# Fitting a nanobody to the ribonuclease P protein

The surface this binder covers combines exposed strands, the loops beside them and parts of nearby helices, with hydrophobic side chains lying among several arginines. It belongs to the protein component of ribonuclease P from Leptolinea. Every structure and effect on binding described here comes from computational prediction, and none has been measured.

Target sequence: MKRRFRLTRSNDIKRVRRAGKSYAHPLVVLVVSTASENTHRIAIITGKSVGGAVERNLIRRRLRAICDHLLPEMKPGFEAVLIARGPSQKAEFRDLENVVSSVFQRAGLINISNG

Starting nanobody: QVQLQESGGGLVQAGGSLRLSCAASAALLSFLVMGWYRQAPGKERAAAAAATLDGGTYAADSVKGRFTISRDNAKNTVYLQMNSLKPEDTAVYYCAALDRFDLLTEYWGQGTQVTVSS

Residues are numbered sequentially along each chain, without an antibody numbering scheme. At the start, the binder's CDR1 touches target Val29 and Arg85, CDR2 rests on Ala24 and Pro26, and CDR3 reaches Ile45, Ser49, Ile83 and Arg85. Each mutant is made from, and compared with, the working design, meaning the best so far.

## 1. Leu32 to Ile

Predicted affinity following Leu32 to Ile, in CDR1, is maintained. The leucine lies against target Val29, whereas the isoleucine touches Ser22. These equally sized hydrophobic residues seem to trade one modest contact for another, and Leu32 stays.

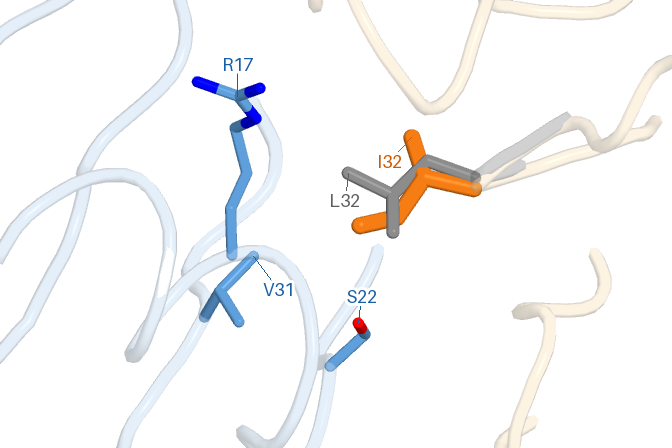
Leu32 to Ile near target Arg17, Ser22 and Val31, with the old side chain gray (overlaid on the new pose), the new one orange and target residues blue. Each close-up shows one of several predicted models, with close polar atoms joined by dashes; the discussion ignores those that don't recur across predictions.

## 2. Gly56 to Thr

Gly56 to Thr, in CDR2, yields a much tighter binder in the model. Glycine makes no steady contact, but threonine rests against target His25 and Pro26, probably covering ring surfaces that glycine leaves bare. Elsewhere, binder Asp102 gains a backbone hydrogen bond to target Arg17, and binder Tyr37 leaves Pro87. This mutant becomes the working design.

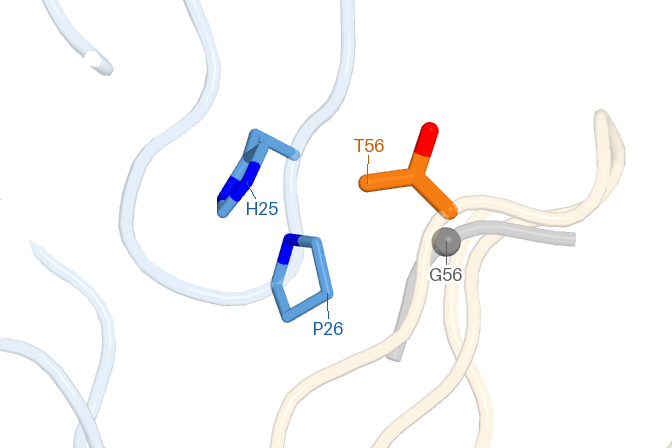
Gly56 to Thr, with target His25 and Pro26.

## 3. Val33 to Ile, Leu103 to Met and Leu104 to Ile

Swap in Val33 to Ile in CDR1, with Leu103 to Met and Leu104 to Ile in CDR3, and the binder is predicted to end up weaker. Residue 33 keeps target Arg85 and adds Pro26. Residue 103 moves from target Ile83 to Arg17 and Val31, while residue 104 keeps Ile45 and exchanges Arg17 for Ile83.

Even conservative mutations can reshuffle packing. No single one can be blamed here, and the set is dropped.

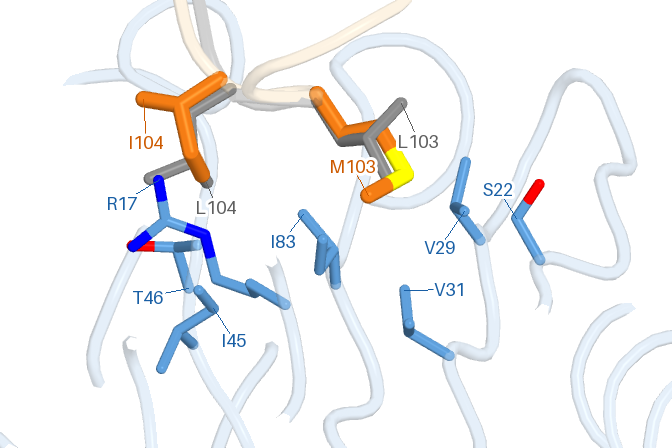
Leu103 to Met and Leu104 to Ile, with target residues including Arg17, Val31, Ile45 and Ile83.

## 4. Leu32 to Val, Thr57 to Lys and Tyr58 to Ser

When Leu32 to Val, Thr57 to Lys and Tyr58 to Ser are applied, binding is expected to weaken greatly. Residue 32 is marginal before and after. In CDR2, Thr57 grazes target Pro26, while Lys57 grazes Arg106, a like charge. Tyr58 covers target Pro26, Leu27 and Pro87; serine instead touches His25 and hydrogen-bonds to the backbone of Ala24 and His25.

Losing the aromatic cover is a plausible cause, though this mutant does not isolate it. None of the three is kept.

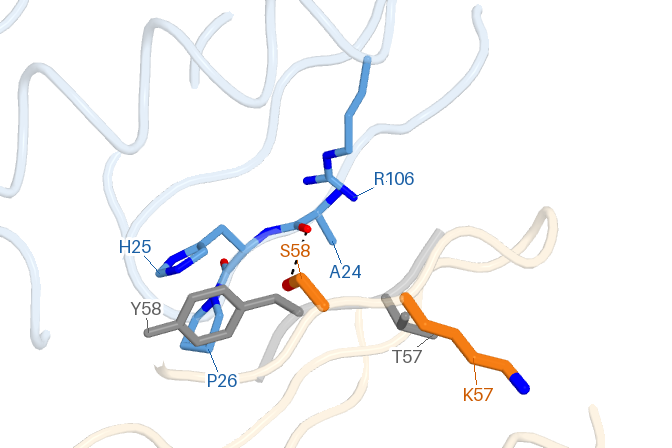
Tyr58 to Ser and Thr57 to Lys, with the old binder overlaid on the new pose, near target Ala24, His25, Pro26 and Arg106.

## 5. Leu98 to Phe

Next to the working design, the Leu98 to Phe mutant is predicted to bind far worse. This CDR3 leucine only brushes target Val29 and Arg85. With phenylalanine, the model cannot place the binder reliably, so there are no new contacts to interpret. Leu98 stays.

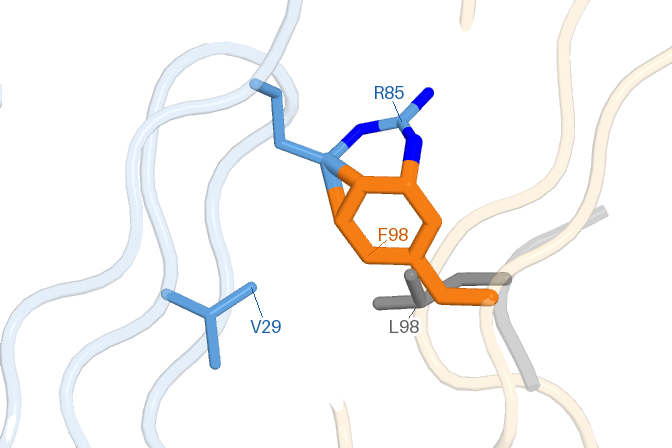
Leu98 to Phe, with target Val29 and Arg85.

## 6. Leu98 to Thr

Computed affinity following Leu98 to Thr decreases sharply. Threonine replaces leucine's light contacts with a hydrogen bond to target Arg85, and binder Leu32 settles onto Ala24 and Val29. These gains do not explain the result. Since both a larger and a smaller residue fail, leucine's shape may help to organize the binder's loops. It is retained.

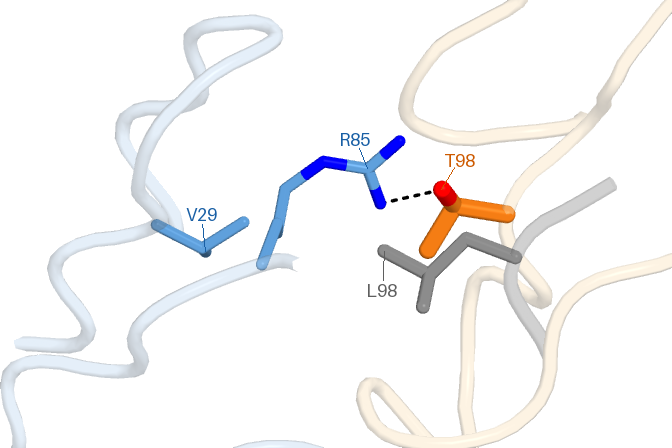
Leu98 to Thr, with target Val29 and Arg85.

## 7. Thr52 to Trp

Thr52 to Trp, in CDR2, yields a looser binder in the model. Both residues lie against target Ala24, His25 and Pro26, and tryptophan adds a hydrogen bond to the Ala24 backbone. Binder Leu32 and Tyr37 also gain contacts. However, binder Val33 leaves target Arg85, Ala47 leaves Pro87, and Asp54 loses its salt bridge with Arg106.

The bulky ring seems to improve its own contacts by displacing others. Thr52 stays.

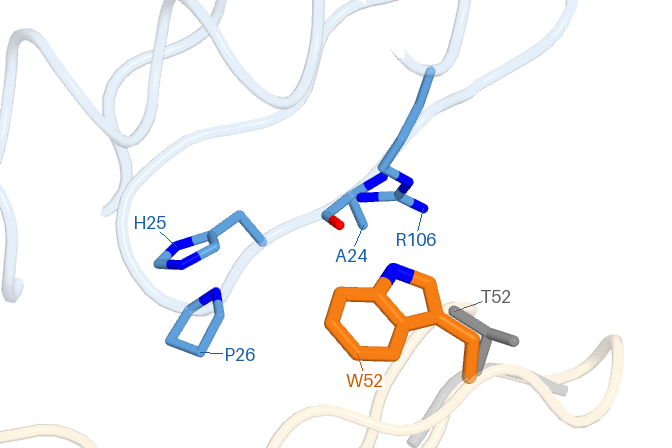
Thr52 to Trp, with the old binder overlaid on the new pose, near target Ala24, His25, Pro26 and Arg106.

## 8. Asp54 to Tyr

Swap in Asp54 to Tyr, also in CDR2, and the binder ends up much weaker by prediction. Aspartate forms a salt bridge with target Arg106, which the neutral tyrosine scarcely reaches. The lost charge pairing is the likely cost, and Asp54 is kept.

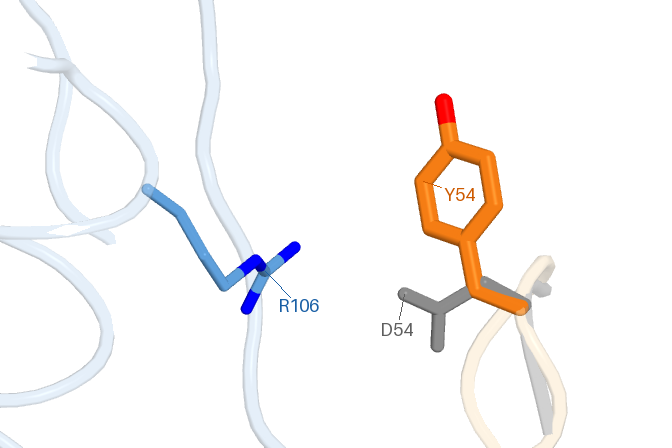
Asp54 to Tyr, with target Arg106.

## 9. Tyr58 to Trp

When Tyr58 to Trp is applied, binding is expected to strengthen. The target partners remain Pro26, Leu27 and Pro87. Proline rings stack well against aromatic faces, and the broader indole probably covers this hydrophobic patch more fully. Trp58 joins Thr56 in the working design.

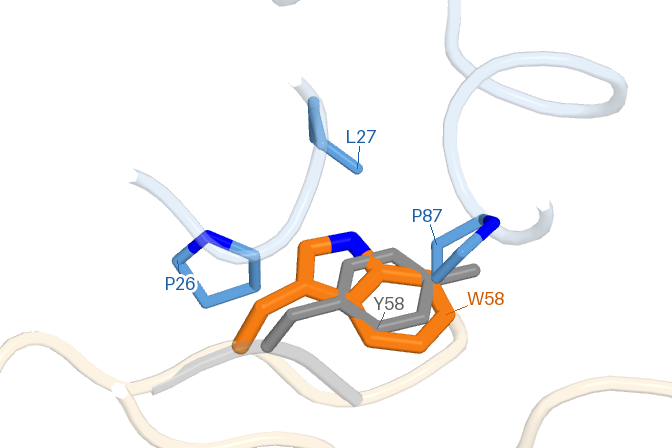
Tyr58 to Trp, with target Pro26, Leu27 and Pro87.

## 10. Val33 to Ile, Thr56 to Ile and Glu106 to Asp

Next to the working design, the mutant with Val33 to Ile, Thr56 to Ile and Glu106 to Asp is predicted to bind better. Residue 33 adds target Ala24 to its contact with Arg85. Residue 56 stays on His25 and Pro26, now with a wholly nonpolar side chain. In CDR3, the shorter acid at binder position 106 preserves the salt bridge to target Arg85, and binder Leu98 now rests on that arginine too.

The fit may be snugger, but this mutant cannot apportion the credit. All three mutations are carried forward.

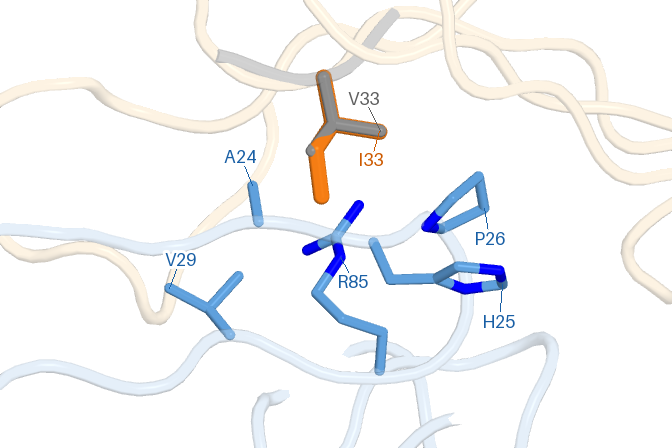
Val33 to Ile, with target Ala24, His25, Pro26, Val29 and Arg85.

## 11. Ile33 to Phe

Predicted affinity following Ile33 to Phe decreases greatly. Isoleucine sits against target Ala24 and Arg85, while phenylalanine touches Pro26 instead. Binder Leu104 also loses a backbone-to-backbone hydrogen bond with target Lys48. The ring is probably too large for this space, and Ile33 stays.

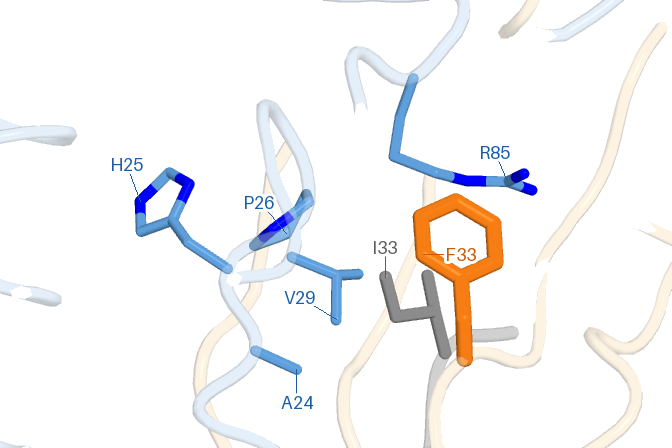
Ile33 to Phe, with target residues including Ala24, Pro26 and Arg85.

## 12. Asp106 to Gly

Asp106 to Gly yields a binder that is modelled as looser. The salt bridge to target Arg85 disappears, and glycine makes no lasting contact. CDR3 also rearranges its hydrogen bonds: Asp102 loses its bond to target Arg17, while Arg100 bonds to the backbone of Arg17 and Arg18. These apparently do not replace the charge pair, so Asp106 remains.

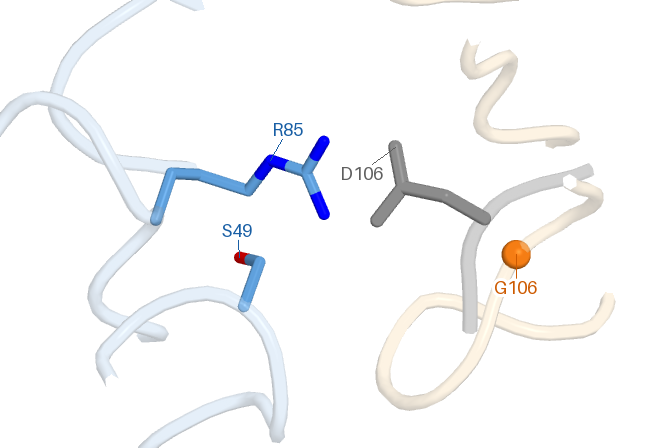
Asp106 to Gly, with target Ser49 and Arg85.

## 13. Leu98 to Trp

Swap in Leu98 to Trp and the predicted result is a far weaker binder. Tryptophan lies on target Arg85 as leucine does, but binder Ile33 leaves Ala24 and Leu104 loses its backbone bond to Lys48. Together with phenylalanine and threonine, this suggests that the neighbouring loops depend on a hydrophobic residue of about leucine's size. Leu98 stays.

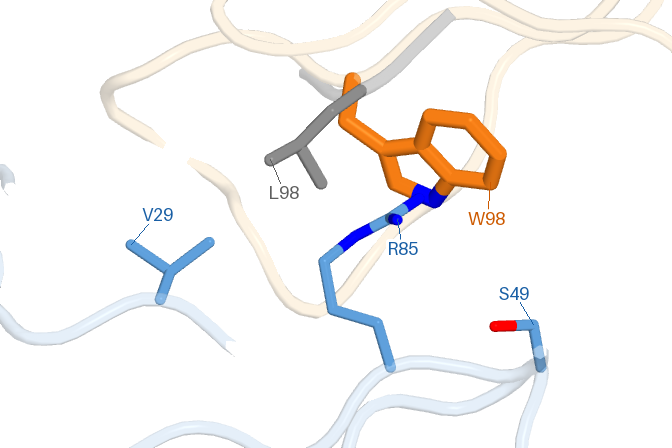
Leu98 to Trp, with target Val29, Ser49 and Arg85.

## 14. Leu104 to Asn

When Leu104 to Asn is applied, binding should weaken, according to the model. Leucine nestles against target Arg17, Ile45 and Ile83 and bonds to Lys48 through its backbone. Asparagine keeps only a faint contact with Arg17. Although similar in size, its polar amide is presumably a poor partner for two isoleucines. Leu104 is retained.

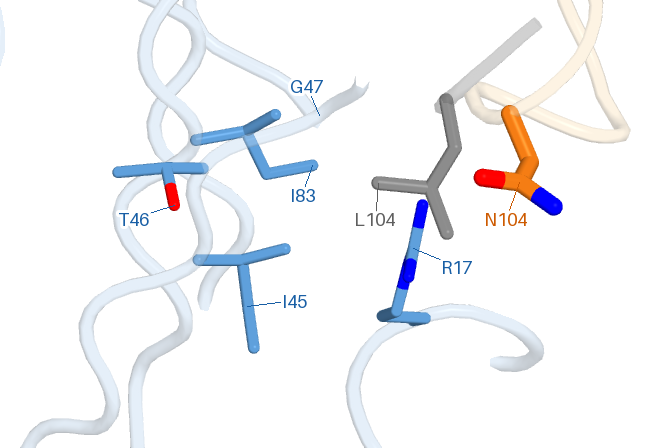
Leu104 to Asn, with target residues including Arg17, Ile45 and Ile83.

## 15. Ile33 to Val

Next to the working design, the Ile33 to Val mutant is predicted to bind about equally well. Valine gives up target Ala24 but keeps Arg85. This reversal isolates one mutation from mutant 10, suggesting that the gain there comes mainly from Ile56, Asp106 or both. The working design keeps Ile33.

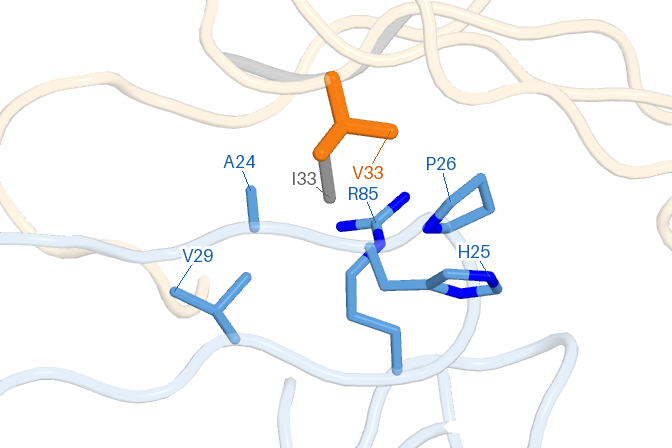
Ile33 to Val, with target residues including Ala24 and Arg85.

## 16. Thr52 to Pro

Computed affinity following Thr52 to Pro decreases sharply. Threonine contacts target Ala24, His25 and Pro26, whereas proline holds no steady contact. Binder Ala47 leaves target Pro87, Ile56 leaves His25, and the Asp54 salt bridge to Arg106 breaks. Proline restricts the backbone and lacks an amide hydrogen, so it may distort CDR2. Thr52 stays.

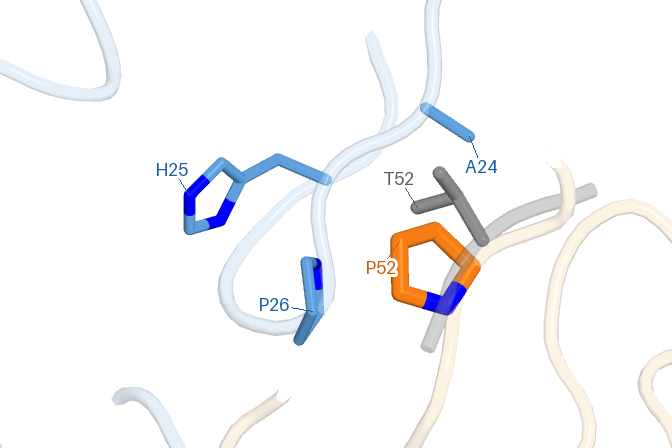
Thr52 to Pro, with target Ala24, His25 and Pro26.

## What this target wants from a binder

The best design is mutant 10, which differs from the start by Val33 to Ile, Gly56 to Ile, Tyr58 to Trp and Glu106 to Asp. It is predicted to bind far better than the starting nanobody, with a confidently modelled interface.

Final nanobody: QVQLQESGGGLVQAGGSLRLSCAASAALLSFLIMGWYRQAPGKERAAAAAATLDGITWAADSVKGRFTISRDNAKNTVYLQMNSLKPEDTAVYYCAALDRFDLLTDYWGQGTQVTVSS

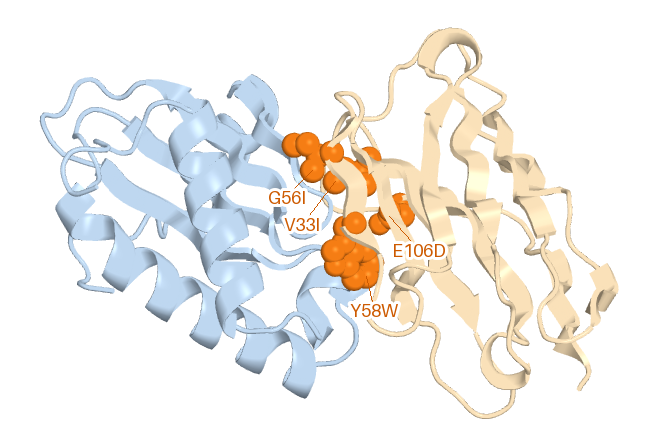
The whole final complex, with the target pale blue, the binder pale orange and side chains that differ from the start as orange spheres.

The predictions favor close cover of the target's Ala24 to Leu27 stretch and Pro87. The binder supplies this with a compact threonine at 52, threonine or isoleucine at 56, and a large aromatic at 58, preferably tryptophan. They also favor Leu104 against target Ile45 and Ile83, and acids at binder positions 54 and 106 to pair with target Arg106 and Arg85, respectively. Beside Arg85, valine or isoleucine suits binder position 33, and leucine is the best residue tried at 98.

The predictions argue against aromatic bulk at 33, 52 or 98, proline at 52, small polar replacements for Leu98 or Leu104, and removal of either acid. Across these positions, an added hydrogen bond appears to count for less than side chains that fit without unsettling the surrounding contacts.